Designing a minibinder against a bacterial glutaredoxin

The target is a glutaredoxin from Gammaproteobacteria, a member of a family of small thiol-disulfide exchange proteins.

Target sequence: MPKIEIYTKSYCPYCKAAKQTLNSMGLSYREIEVSTSQALFNEMVNRSQRKTVPQIFVGDVHIGGYDDLVIAIKNGQFKKALAH

Starting binder, 69 residues: GNSYNFSEEELASFLLQMLDDPDPEVAVDQFIRFVGERAFLRIARRLPPHRRRKAYRLFRRYLRRKAAQ

The site covers the target's loop from K9 to C12, the helix that follows it (P13, Y14, K16, A17 and Q20), and nearby T52, V53 and Y66. The binder faces it with two helices and their neighbouring loops. All structures here are computed, and each outcome reflects a model's assessment of the interface, with nothing measured. Each variant is compared with the parent sequence, the best design up to that point.

1. What does Q17V+D21N do to the starting binder? It brings a large predicted loss. In the parent, binder residues Q17 in helix 1 and D21 in the following loop both rest against target Y11. D21 also hydrogen-bonds to that tyrosine and forms a salt bridge with target K9. Asparagine lacks the charge for this bridge, which may matter, but the variant has no reliable placement and the two replacements cannot be separated.

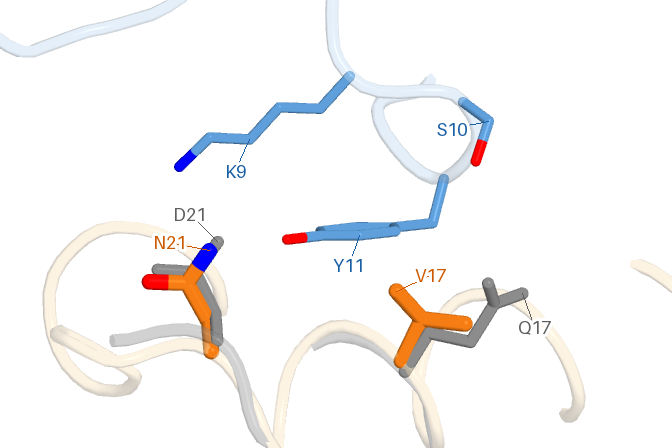
Q17V+D21N is laid onto the parent's pose near target K9, S10 and Y11, with old side chains gray, new ones orange and target residues blue. Only one of the repeated predictions is pictured each time, with dashes for its possible hydrogen bonds; the text follows the consensus of the predictions, so the two can differ.

2. How does Y4D+F14S+D21P+R33A fare? The predicted loss is large, and the binding mode becomes uncertain. The binder gives up the rings of Y4, which lay against target A17 and Q20, and F14, which met target Y11. It also loses the D21 carboxylate and R33, which only grazed target Y14. Any of these could contribute.

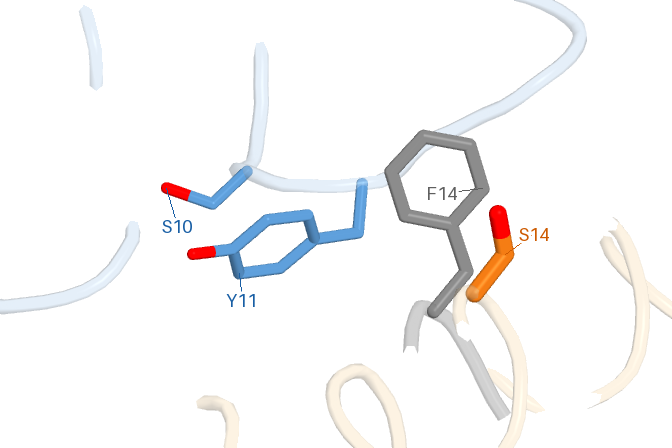
F14S is shown with target S10 and Y11.

3. What happens with M18Q alone? This single replacement causes a large predicted loss. Binder M18, in helix 1, lies against target Y11 and P13. Glutamine is similar in length, but its polar amide probably suits these two rings poorly. The model cannot place the variant with confidence.

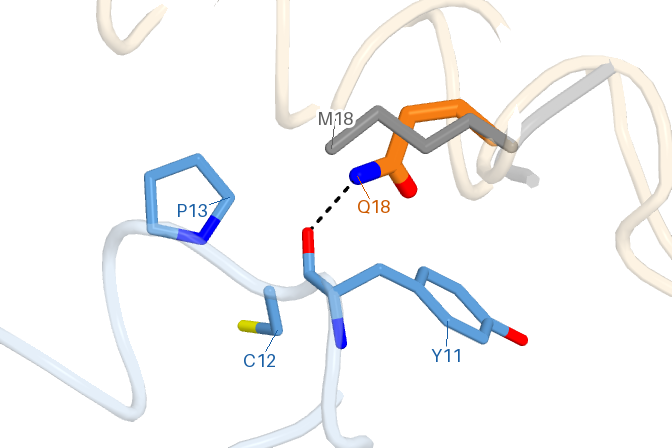
M18Q appears beside target Y11, C12 and P13.

4. How does F6M compare? It gives a predicted gain and becomes the parent sequence. In the binder's opening loop, methionine touches target P13 and K16, as phenylalanine did. Elsewhere, binder E10 gains a salt bridge with target K16, and binder M18 reaches target C12. The flexible side chain may let helix 1 settle more favorably.

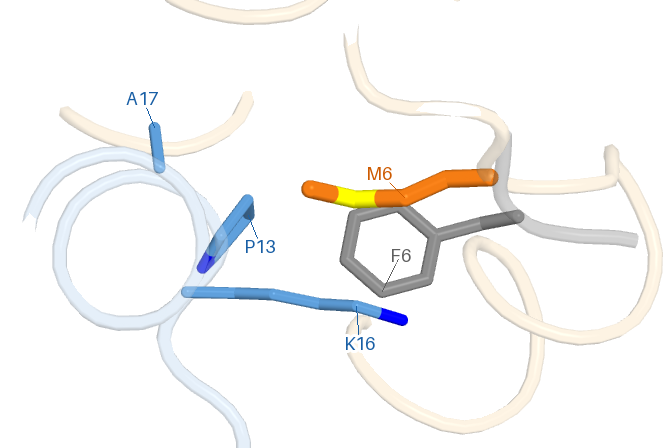
F6M is shown with target P13, K16 and A17.

5. What does D21F do? A large predicted loss follows, with no dependable pose. Phenylalanine in this binder loop can supply neither the salt bridge to target K9 nor the side-chain hydrogen bond to target Y11. Since nothing else is replaced, those polar contacts look important, though the added bulk could also hurt.

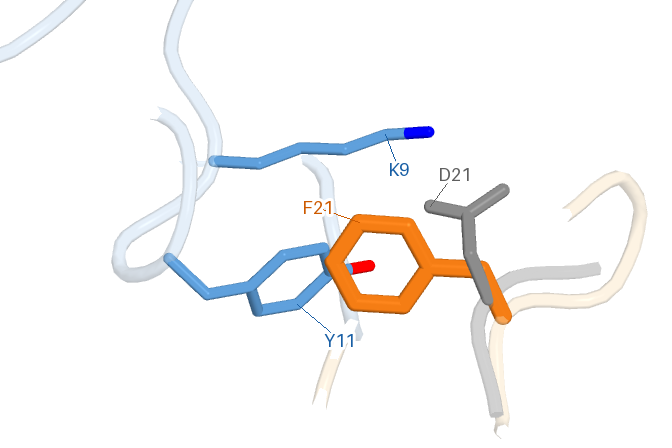
D21F is laid onto the parent's pose beside target K9 and Y11.

6. What comes of F14L? The result is a predicted loss. In the parent, binder F14 in helix 1 spans target Y11, P13 and K16, whereas leucine reaches only Y11. Three other contacts vanish: binder M6 with target P13, binder E10 with target K16, and binder M18 with target C12. Hydrophobicity alone seems insufficient here.

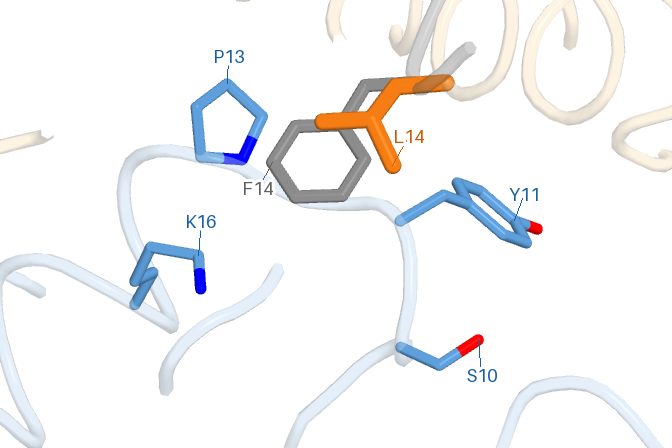
F14L appears with target S10, Y11, P13 and K16.

7. How does Y4Q+Q17M+D21V+F31A perform? It suffers a large predicted loss and cannot be placed reliably. In the parent, binder Y4 contacts target A17, Q20 and Y66, binder Q17 meets target Y11, and binder F31 covers target P13. Removing the D21 carboxylate again is a plausible cause, but the other replacements may share the blame.

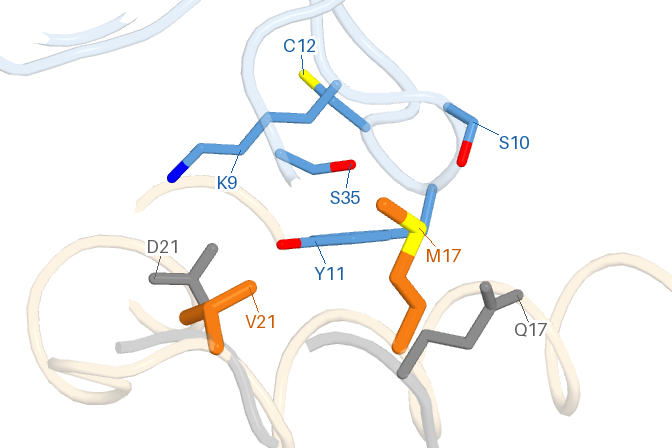
Q17M and D21V are laid onto the parent's pose near target K9, S10, Y11 and C12.

8. What is the effect of P22K+R33T? The predicted loss is large, leaving the pose unresolved. Binder P22, in a loop, only brushes target Y11, and binder R33, in helix 2, only brushes target Y14. These contacts do not explain the result, although proline might help shape the loop carrying D21.

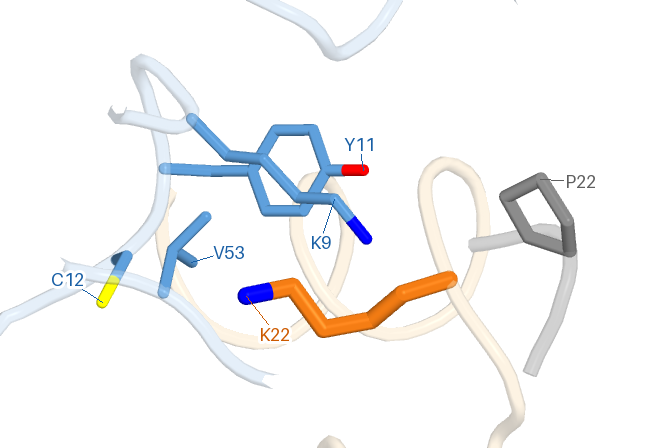
P22K is laid onto the parent's pose near target K9, Y11, C12 and V53.

9. What follows from F14Y+Q17S+M18G+F34Y? This variant shows a large predicted loss, with no trustworthy placement. Glycine removes the binder side chain that covered target Y11, C12 and P13, and may weaken helix 1. Serine shortens a neighbour of target Y11, while both new tyrosines add hydroxyls to rings that lay against target P13. Their separate effects are unknown.

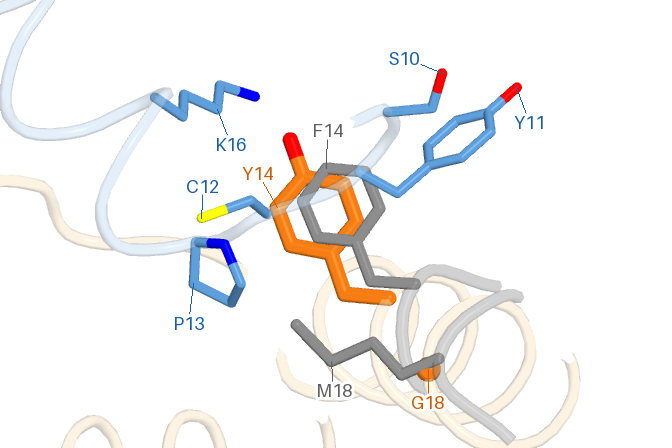
F14Y and M18G are shown with target Y11, C12, P13 and K16.

10. How does Y4H+A27M fare? A predicted gain makes it the new parent sequence. Binder A27, in helix 2, had no steady contact, but the longer methionine reaches target K9, Y11 and C12. Binder H4 only grazes target Q20, giving up tyrosine's contacts with target A17 and Y66, and binder M18 leaves target C12. The added packing is the likelier explanation, though neither replacement is tested alone.

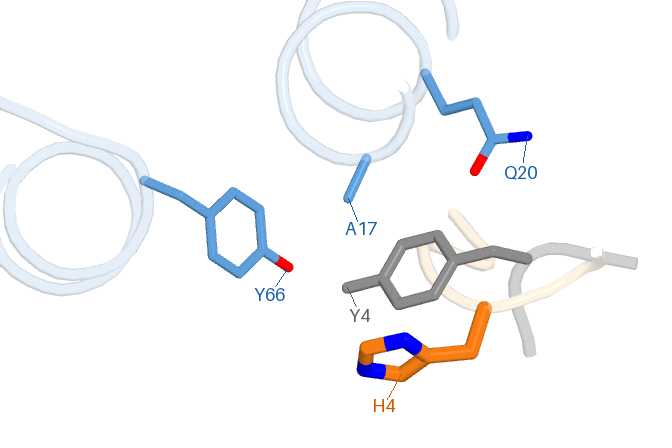
Y4H appears beside target A17, Q20 and Y66.

11. What does F14D do? The prediction is essentially unchanged, so the parent stays. Aspartate still touches target Y11 and exchanges the ring's packing against target P13 and K16 for a salt bridge with K16. Binder M27, Q30 and F34 each lose a contact. The new charge pair may roughly offset what is given up.

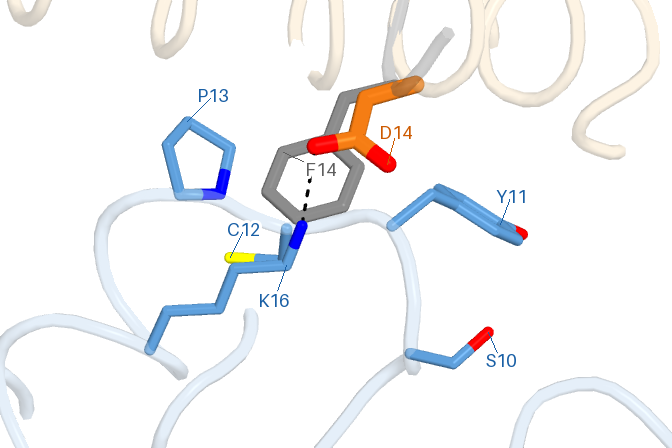
F14D is shown with target Y11, P13 and K16.

12. What happens with G1S+N5G+F14D+F31M? Together they yield a predicted gain, and all four carry forward. Binder D14 again pairs with target K16, and binder H4 gains a backbone hydrogen bond to target Q20. Binder positions 1 and 5 make no steady contact, and M31 touches target P13 more lightly than phenylalanine did. F14D alone was neutral, so the other replacements presumably contribute, but the contacts do not reveal which.

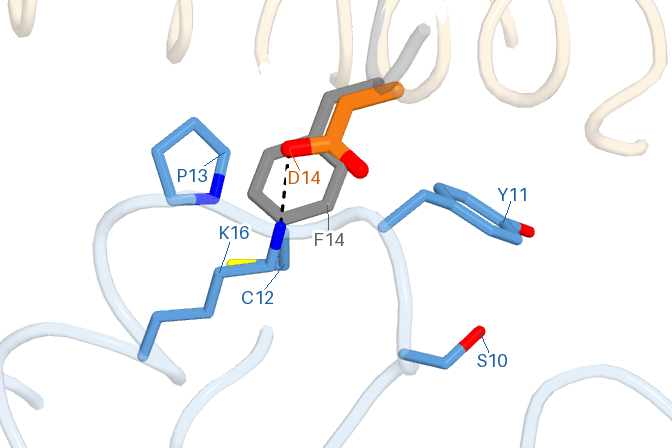
F14D appears with target S10, Y11, C12, P13 and K16.

13. How does D14P compare? It produces a large predicted loss. Proline keeps contact with target Y11, but the salt bridges from binder positions 10 and 14 to target K16 disappear. Binder M6 and L11 also lose touch with target P13. Proline lacks a backbone NH and probably distorts helix 1 as well.

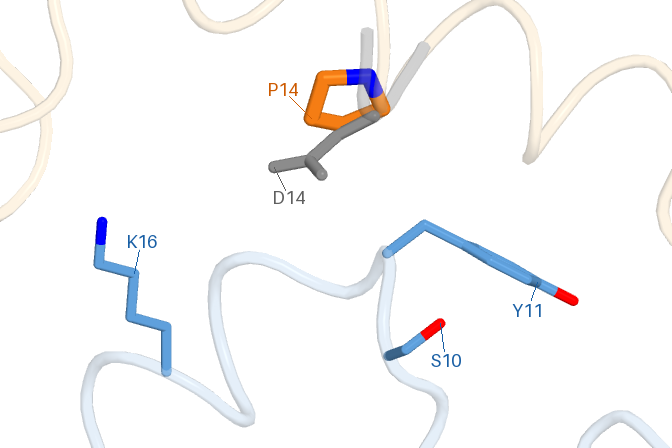
D14P is shown beside target S10, Y11 and K16.

14. What comes of D14L? The outcome is a predicted loss. Leucine touches target Y11, yet both salt bridges to target K16 go, as does binder L11's contact with target P13. Leucine has now trailed both phenylalanine and aspartate, suggesting that this position should engage target K16, through either packing or charge.

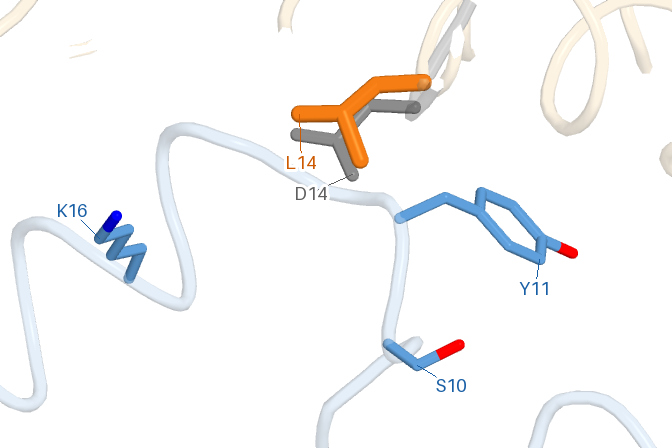
D14L appears beside target S10, Y11 and K16.

15. What is the effect of E10D+D21K+M27K+F34E? A large predicted loss results, and no pose is convincing. The binder's new lysines may repel target K9, while glutamate puts a charge where F34 covered target P13, Y14 and A17. E10D shortens a partner of target K16. No single cause can be isolated.

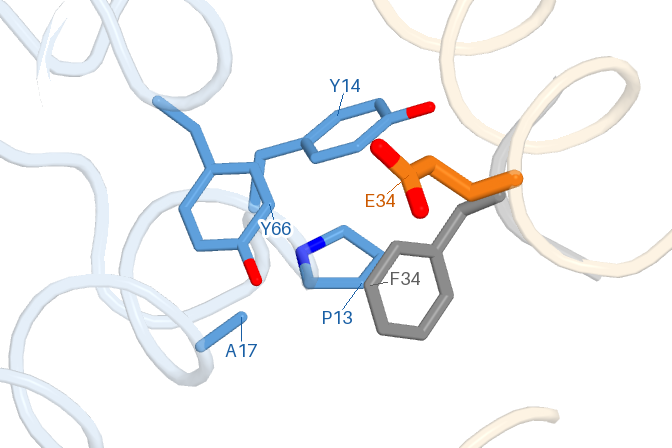
F34E is laid onto the parent's pose near target P13, Y14, A17 and Y66.

16. How does D14A+Q17S perform? It registers a predicted loss. Both smaller side chains still meet target Y11, but the two salt bridges to target K16 are gone, and binder L11 leaves target P13. The resemblance to D14L points toward position 14, although Q17S may contribute.

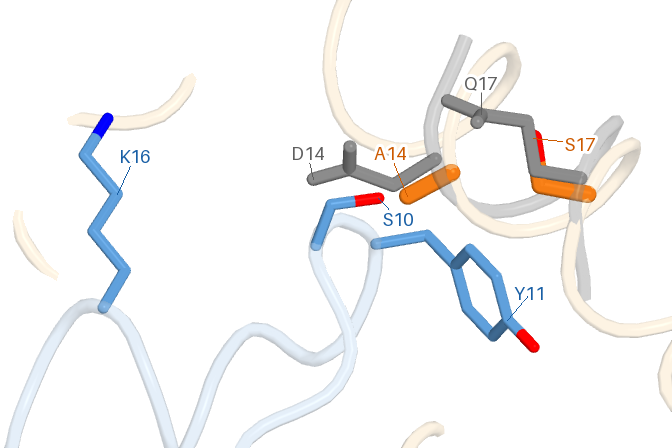
D14A+Q17S is shown with target S10, Y11 and K16.

The best design is variant 12, which carries G1S+Y4H+N5G+F6M+F14D+A27M+F31M. It shows a large predicted gain over the start and has a confidently modelled interface.

Final sequence: SNSHGMSEEELASDLLQMLDDPDPEVMVDQMIRFVGERAFLRIARRLPPHRRRKAYRLFRRYLRRKAAQ

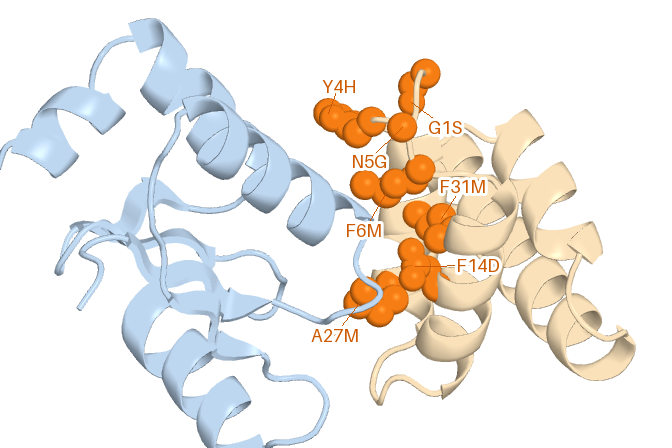
The whole final complex shows the target in pale blue and the binder in pale orange, with side chains that differ from the start as orange spheres.

The predictions favor a binder that covers target Y11, P13 and Y14 with largely nonpolar side chains and offers acids to the two flanking lysines. Single replacements argue most clearly for keeping aspartate at binder position 21, facing target K9 and Y11, and methionine at 18, against target Y11 and P13. Methionine is preferred to phenylalanine at binder position 6. Position 14 accepts phenylalanine or aspartate, both of which reach target K16 and preserve its salt bridge with binder E10.

Support is less direct for binder M27 against target Y11 and C12, binder Q17 against target Y11, and binder F34 over target P13, Y14 and A17, since these positions change only in combinations. Binder Q30, which meets target Y14 and hydrogen-bonds to the backbone of target V53, is never replaced. In the binder, the predictions disfavor losing the acid at 21, a polar amide at 18, and leucine or especially proline at 14. They also advise caution with P22 and R33, whose joint replacement is costly despite their light contact with the target.